Mutating a minibinder against a calycin-like domain-containing protein from Clostridiaceae

Target sequence: MNKKAIISVISKQKGYEDDIIEVVTPGKFYKKDGKYYVVYEETELSGMEGTTTILKVENDEFTLSRKGTINSKMSFKKNGTDHILYSTPQGSLSFSMDIIKVKVDLNDQGGNIYSNYNLNVADGQSISTELNVNVKIIEDINNSIN

Starting binder: MKSLSDKLREILLAIFRESDGDAAVILAAGPILSQLFRRPEEEMQALVAEAYEEYLREKEEEEQ

This is the structural model for those sequences.
């Protein structure tokens, strides 16, 4: 089953909530082998034109993958820790990520995916992110409004 | 109040200090942080340039 959806992505950094990135874009929502997939293309506004973002949801966990010039994968498991290596043709960076909270409220009719995580960078610097992804199924308006 | 841009500059500077100014790290930082924080690469490259200038200023002061 493969449905068209409106994907709304809100990313907030703790202490900087006035500087919010919100993206609303068409995407796909489908279920395969008991897992939900949310797929959308990044836009020029997000700085990642040509990048495909894929959220794979299983139970109360999810992964966020990006496929494009830079490939990446972030794992969101409750109380989890992840180490992320980002590689480009010019060089690489690695980070550690502590998952504070993951909440998945998603079914065949769409829903919400949420995480709060700390990204640990160099010299004790860290930044906390709150990620919200909403999946709203697009219905045929001629069938829904008649 | 410190803006998100100010924080990102601090993060970049910390990255450059830890890598001892490794050219590969400097070149990779903009694209990677653009994806990580969902911000335009042009914006991130400006922050990289600012953080690198500060890094160089710090290294010059240490050598005096």
């Amino acid at each position: 089953m493969n449905k068209k959806a409106i994907i709304s992505v809100i990313s907030k950094q703790k202490g900087y909530e006035d500087d919010i990135i919100e993206v609303v874009t068409p995407g796909k929502f489908y279920k395969k082998d008991g897992k939900y997939y949310v797929v959308y293309e990044e836009t020029e506004l997000s700085g990642m034109e040509g990048t495909t973002t894929i959220l794979k949801v299983e139970n109360d966990e999810f992964t966020l993958s990006r496929k494009g010039t830079i490939n990446s994968k972030m794992s969101f498991k409750k109380n989890g820790t992840d180490h992320i290596l980002y590689s480009t043709p010019q060089g690489s960076l690695s980070f550690s990520m502590d998952i504070i909270k993951v909440k998945v409220d998603l079914n065949d009719q769409g829903g919400n995916i949420y995480s709060n995580y700390n990204l640990n960078v160099a010299d004790g610097q860290s930044i906390s992110t709150e990620l919200n992804v909403n999946v709203k199924i697009i219905e045929d308006i001629n069938n829904s409004i008649n | 109040m410190k803006s998100l841009s100010d924080k990102l500059r601090e993060i970049l500077l910390a990255i450059f200090r830890e890598s001892d100014g490794d050219a590969a790290v400097i070149l990779a930082a903009g694209p990677i942080l653009s994806q990580l924080f969902r911000r335009p690469e042009e914006e991130m490259q400006a922050l990289v340039a600012e953080a690198y200038e500060e890094y160089l200023r710090e290294k010059e002061e240490e050598e005096q």

Every structure and binding outcome here comes from computation rather than experiment.

1. Problem: Is the binder variant A14→G with R39→Y a predicted downgrade from its parent, the best design so far (here the starting binder)? Solution: No, essentially a lateral move, so the parent stays. In helix 1, A14 rests against target A122 and Q125, which glycine only grazes. In the loop after helix 2, tyrosine replaces R39's salt bridge to target D19 with a backbone hydrogen bond to target S46. Neither original side chain seems essential.

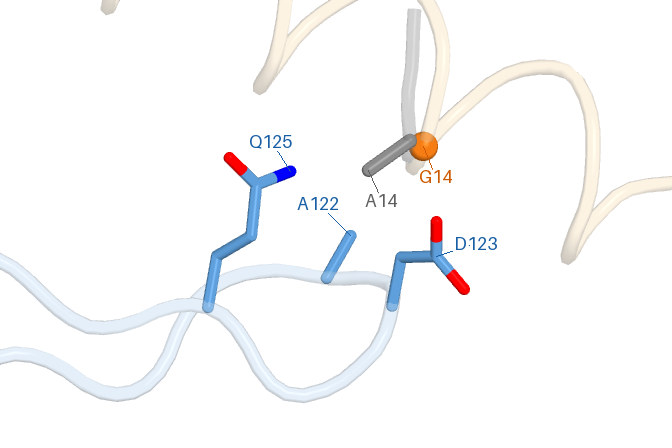
Binder A14→G beside target A122, D123 and Q125, with the old side chain gray, the new one orange and target residues blue. Here and below, any dashes link polar atoms that lie close in one sampled model; the description keeps to bonds found in a majority of the models.

2. Problem: Consider E18→F with E41→Q. Does the pair raise, lower or preserve predicted binding? Solution: It preserves it, and the parent stays. Position 18 in helix 1 lies against target A122 with either side chain, so the aromatic ring finds no new partner. In helix 3, Q41 adds a hydrogen bond to the backbone of target G47, without evident benefit.

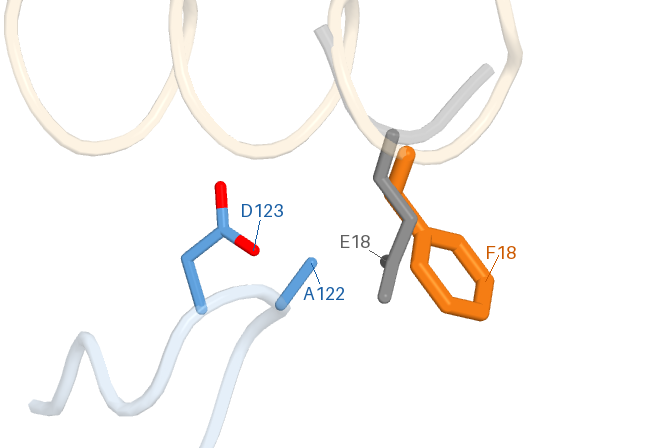
Binder E18→F beside target A122 and D123.

3. Problem: Suppose the budget covers only variants predicted to improve binding. Does K7→E with A24→F qualify? Solution: It doesn't; predicted binding goes down, and both mutations are dropped. K7 in helix 1 lies along target Y16 and I127 and hydrogen bonds to target Q125 and the S126 backbone. Glutamate, which normally cannot donate hydrogen bonds, engages only target Y16. That may explain the decline, though the bulky F24 in helix 2 could contribute, even while it merely brushes target Q90 and G91 as alanine does.

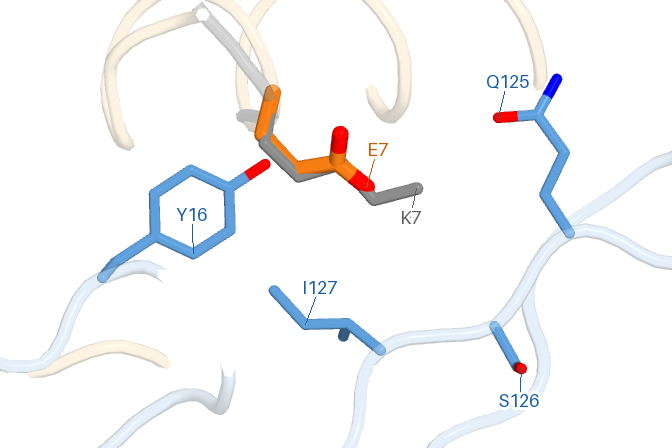
Binder K7→E with target Y16, Q125, S126 and I127.

4. Problem: Should K7→R with Q35→E be considered a downgrade? Solution: No, the prediction is about level, and the parent stays. Arginine, a donor like lysine, retains the hydrogen bonds to target Q125 and S126. In helix 2, E35 still sits against target M48, R66 and I70, but trades hydrogen bonds with target S72 and the I70 backbone for a salt bridge to target R66. The exchange may be roughly even.

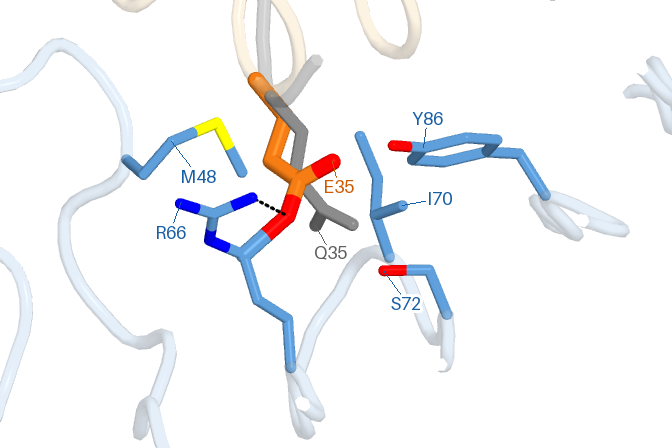
Binder Q35→E with target M48, R66, I70, S72 and Y86.

5. Problem: Take D20→G with M44→I. Is modelled binding raised, lowered or preserved? Solution: Preserved, and neither mutation is kept. Binder position 20, in a loop, and position 44, in helix 3, make no lasting contact with the target before or after, which probably explains the indifference.

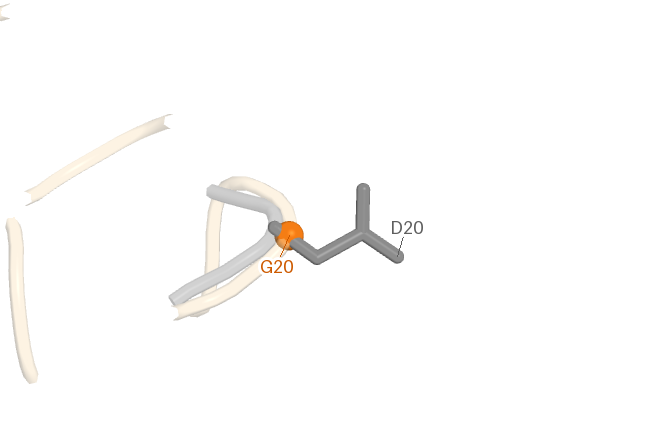
Binder D20→G, with no target residue near enough to draw.

6. Problem: Only predicted improvements fit the budget. Does V25→F with Q35→Y qualify? Solution: It doesn't; predicted binding falls steeply, and the parent stays. In the parent's helix 2, V25 touches target L93, while Q35 fits against target M48, R66 and I70. The variant cannot be placed reliably on the target, so there are no new contacts to interpret. One or both rings may be too large for these sites.

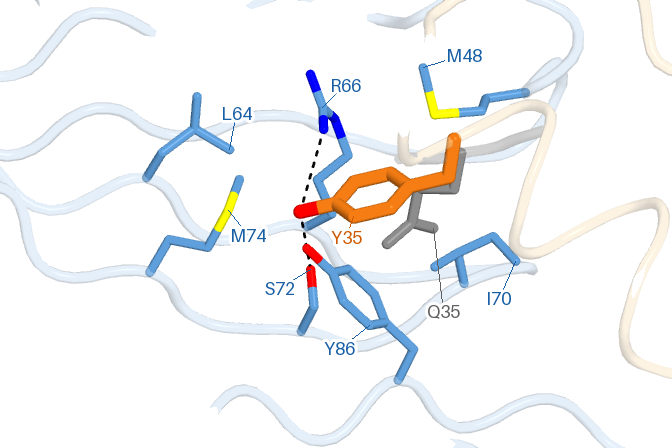
Binder Q35→Y amid target residues including M48, R66, I70, S72 and Y86.

7. Problem: Would R39→H with P40→E count as a step down from the parent? Solution: No, it is computed to be a sideways step and is not carried forward. Like tyrosine in round 1, H39 gives up the salt bridge to target D19 and bonds to target S46 through its backbone. Its loop neighbor at position 40 only skims the target as either proline or glutamate. The salt bridge again looks dispensable.

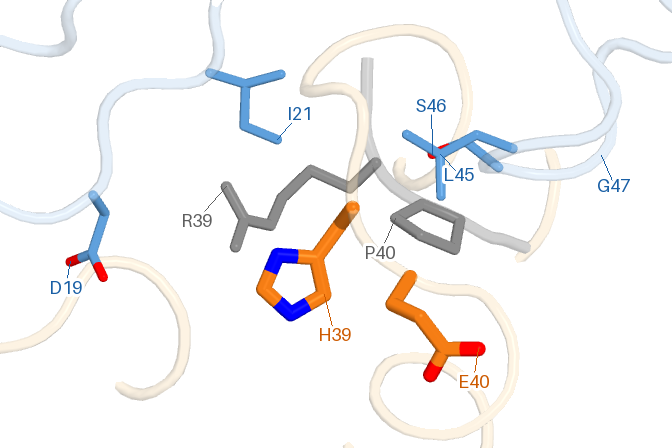
Binder R39→H and P40→E with target D19, I21, L45, S46 and G47.

8. Problem: Consider A14→R with A24→V. Does it raise, lower or preserve expected binding? Solution: It lowers it, so the parent stays. R14 keeps alanine's contact with target Q125 but loses target A122, as does binder E18. V24 hardly reaches target Q90 and G91, and nearby binder A28 parts from G91. Larger side chains may disturb how the helices settle, but the two effects cannot be separated.

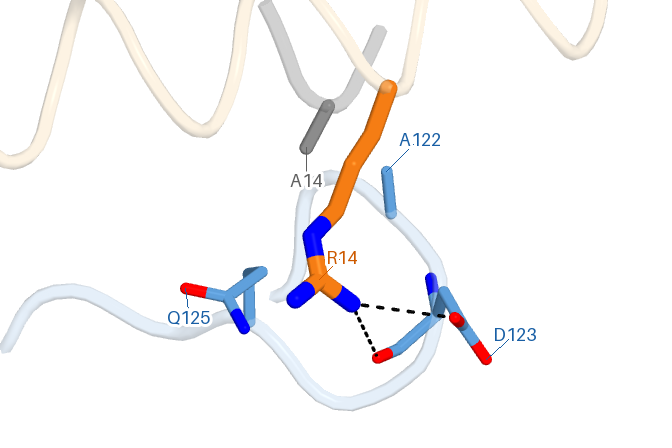
Binder A14→R beside target A122, D123 and Q125.

9. Problem: With funds only for predicted gains, does S3→T with L36→E qualify? Solution: It qualifies; predicted binding rises greatly, and this variant becomes the parent. L36 in helix 2 lies against target Y86, F95 and L119. Glutamate keeps the L119 contact while forming a salt bridge with target R66 and a hydrogen bond with target Y86. A carboxylate can thus satisfy polar groups at the edge of a hydrophobic patch, which leucine cannot. Position 3 only grazes target Y16 either way, so E36 is the likelier cause, although it is not tested alone.

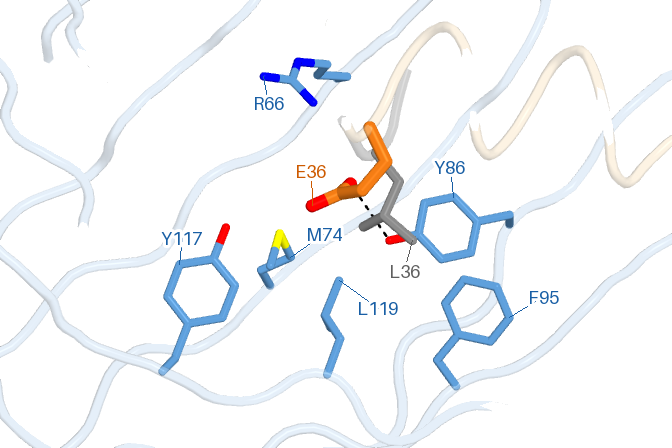
Binder L36→E with target R66, M74, Y86, F95, Y117 and L119.

10. Problem: Is E10→K with L33→F a downgrade from this parent? Solution: Yes, a predicted downgrade, and it is discarded. Position 10 in helix 1 scarcely meets target Q125 with either charge, and position 33 in helix 2 touches target F95 with either side chain. Elsewhere, binder L4 loses target D19 and binder R38 loses target V23. The larger ring might shift the binder, but the local contacts do not explain the result.

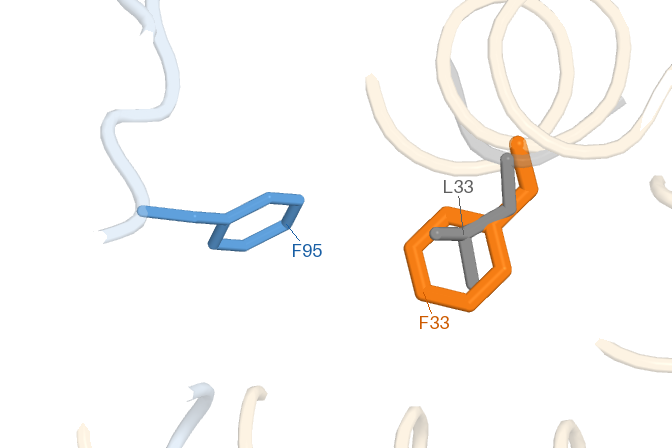
Binder L33→F beside target F95.

11. Problem: Take A24→I with L33→N. Does predicted binding rise, fall or hold? Solution: It falls sharply, and the parent stays. No trustworthy bound arrangement emerges. Asparagine puts a polar amide where leucine meets the ring of target F95, plausibly a poor match. Isoleucine adds bulk near target Q90 and G91, and larger residues at binder position 24 also accompany the declines in rounds 3 and 8. Either mutation could be responsible.

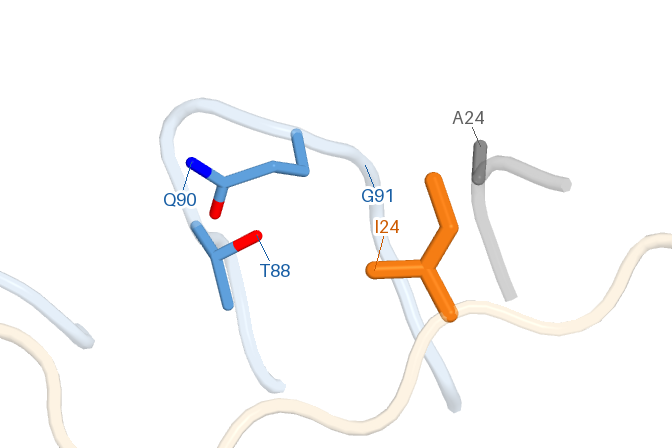
Binder A24→I, overlaid on the parent's pose, with target T88, Q90 and G91.

12. Problem: If only a predicted improvement earns a place, does E18→D with F37→Y qualify? Solution: It doesn't; computed binding is flat, and the parent stays. The shorter D18 exchanges contact with target A122 for a hydrogen bond to the backbone of target D123. At the end of helix 2, Y37 meets target Q13 and I127 just as phenylalanine does, and its hydroxyl gains no bond to the target.

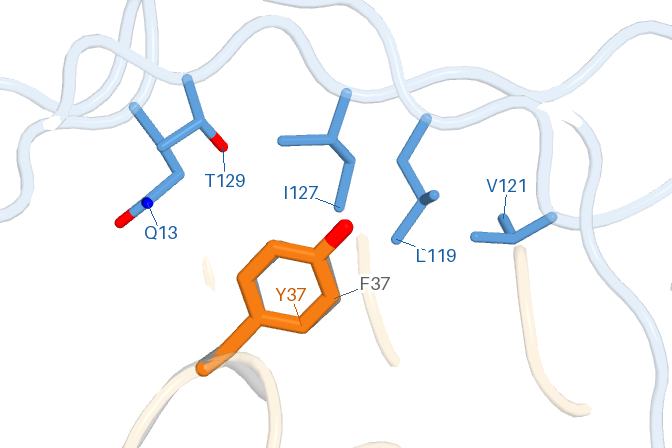
Binder F37→Y with target Q13, L119, V121, I127 and T129.

13. Problem: Should L4→A with L27→F be regarded as a downgrade? Solution: Yes, a large one by prediction, and neither mutation is kept. Near the start of helix 1, L4 spans target Q13, Y16 and D19, whereas alanine reaches only Y16. Binder K7, A14 and I15 also lose contacts, suggesting that leucine helps seat the whole helix. F27 in helix 2 retains leucine's contact with target Q90, but may share the blame.

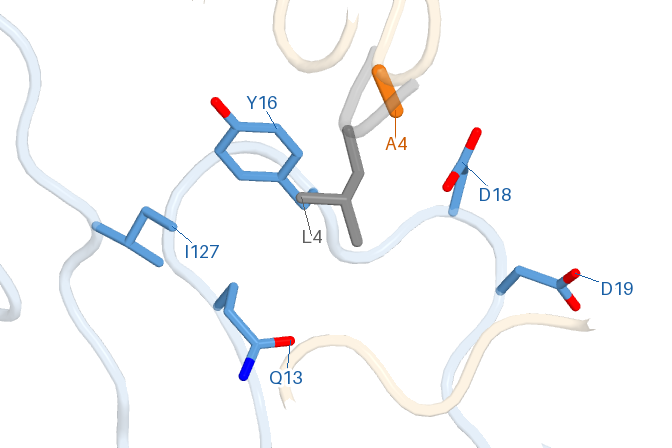
Binder L4→A with target Q13, Y16, D18, D19 and I127.

14. Problem: Consider K7→H with I11→L. Does it raise, lower or preserve modelled binding? Solution: It raises it, and both mutations pass into the new parent. H7 keeps the hydrogen bond to the backbone of target S126 and loses the one to target Q125, while gaining a bond to target Y16 and contact with target I127. One turn along helix 1, L11 retains target V121 and I127 and also reaches target Q125 and S126. The compact polar ring and differently branched hydrocarbon appear to fit this strand more closely, though their separate contributions are unknown.

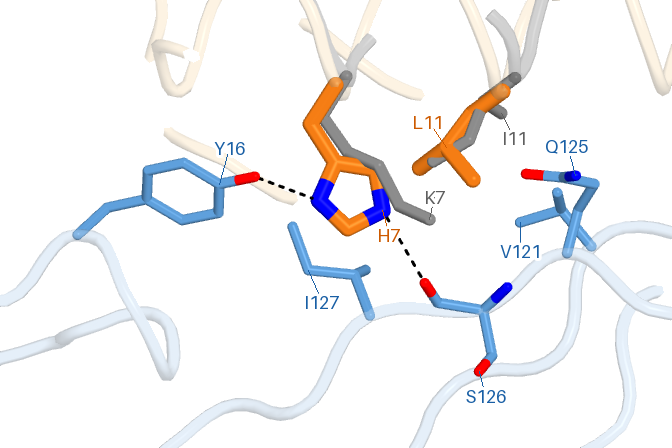
Binder K7→H and I11→L with target Y16, V121, Q125, S126 and I127.

15. Problem: On a budget reserved for predicted gains, does Q35→E with E41→L qualify? Solution: It doesn't; predicted binding drops, and the parent stays. E35 still lies against target M48, R66 and I70, but lacks the salt bridge seen in round 4. Binder E36 now pairs with target R66, so a second acid may bring repulsion without reward. Leucine also loses the contacts that E41 makes with target S46 and G47 in this parent, another possible cause.

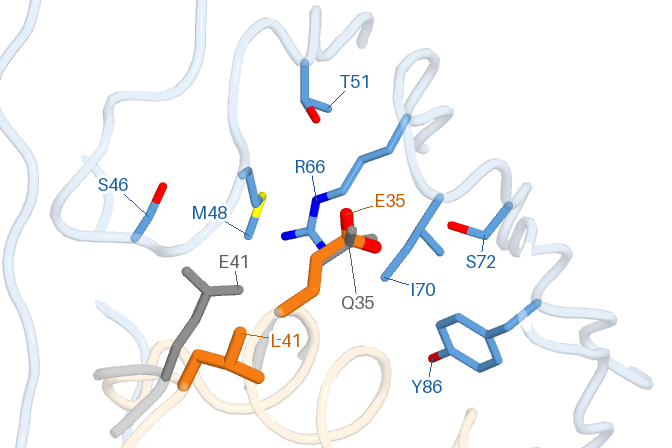
Binder Q35→E and E41→L with target residues including S46, M48, R66 and I70.

16. Problem: Is F37→V with R39→L a downgrade from the parent? Solution: No, predicted binding is essentially unchanged, and the parent stays. The smaller V37 keeps target Q13 but no longer reaches target L119 or I127. L39 loses the salt bridge to target D19 while retaining the backbone hydrogen bond to target S46, consistent with earlier rounds. The contacts leave unclear why removing the ring costs so little.

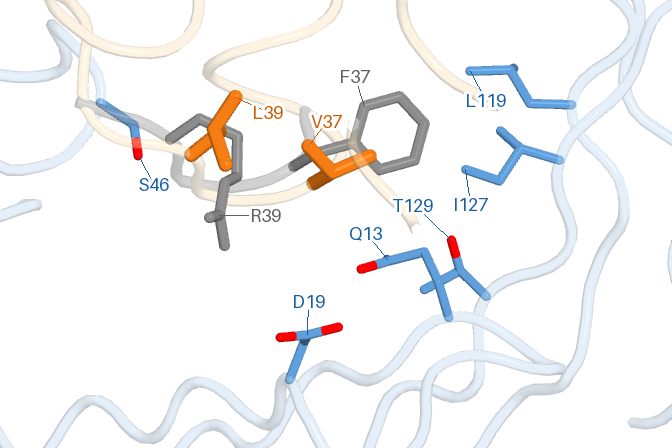
Binder F37→V and R39→L with target Q13, D19, S46, L119, I127 and T129.

The best design overall comes from round 14 and carries S3→T, K7→H, I11→L and L36→E. It is predicted to bind far better than the starting binder, with a confidently modelled interface.

Final binder: MKTLSDHLRELLLAIFRESDGDAAVILAAGPILSQEFRRPEEEMQALVAEAYEEYLREKEEEEQ

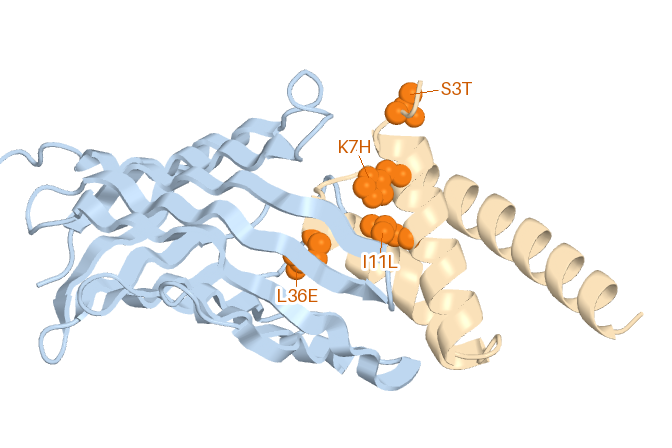
The whole final complex, with the target pale blue, the binder pale orange and side chains that differ from the start as orange spheres.

Along binder helix 1, the predictions favor close packing against target Y16 and the stretch from V121 to I127. That suggests a leucine-sized hydrophobe at position 4, a side chain able to donate a hydrogen bond at 7, and an aliphatic residue at 11, with H7 and L11 the best pairing tried.

Along helix 2, they favor glutamate at 36 to engage target R66 and Y86, beside a neutral glutamine at 35. Hydrophobic binder V25, I32 and L33 cover the patch around target L93 and F95, although I32 is never varied. Further on, binder R38, also untested, pairs with target E42, and binder E41 rests on target S46 and G47. Binder positions 18, 37 and 39 touch the target but tolerate every replacement tried.

Because all mutations come in pairs, what to avoid remains an inference. The predictions disfavor variants that shorten binder L4 to alanine, put an acid at 7, enlarge A14 or A24, place aromatic rings at 25 and 35, swap L33 for a ring or an amide, or combine a second acid beside E36 with leucine at 41.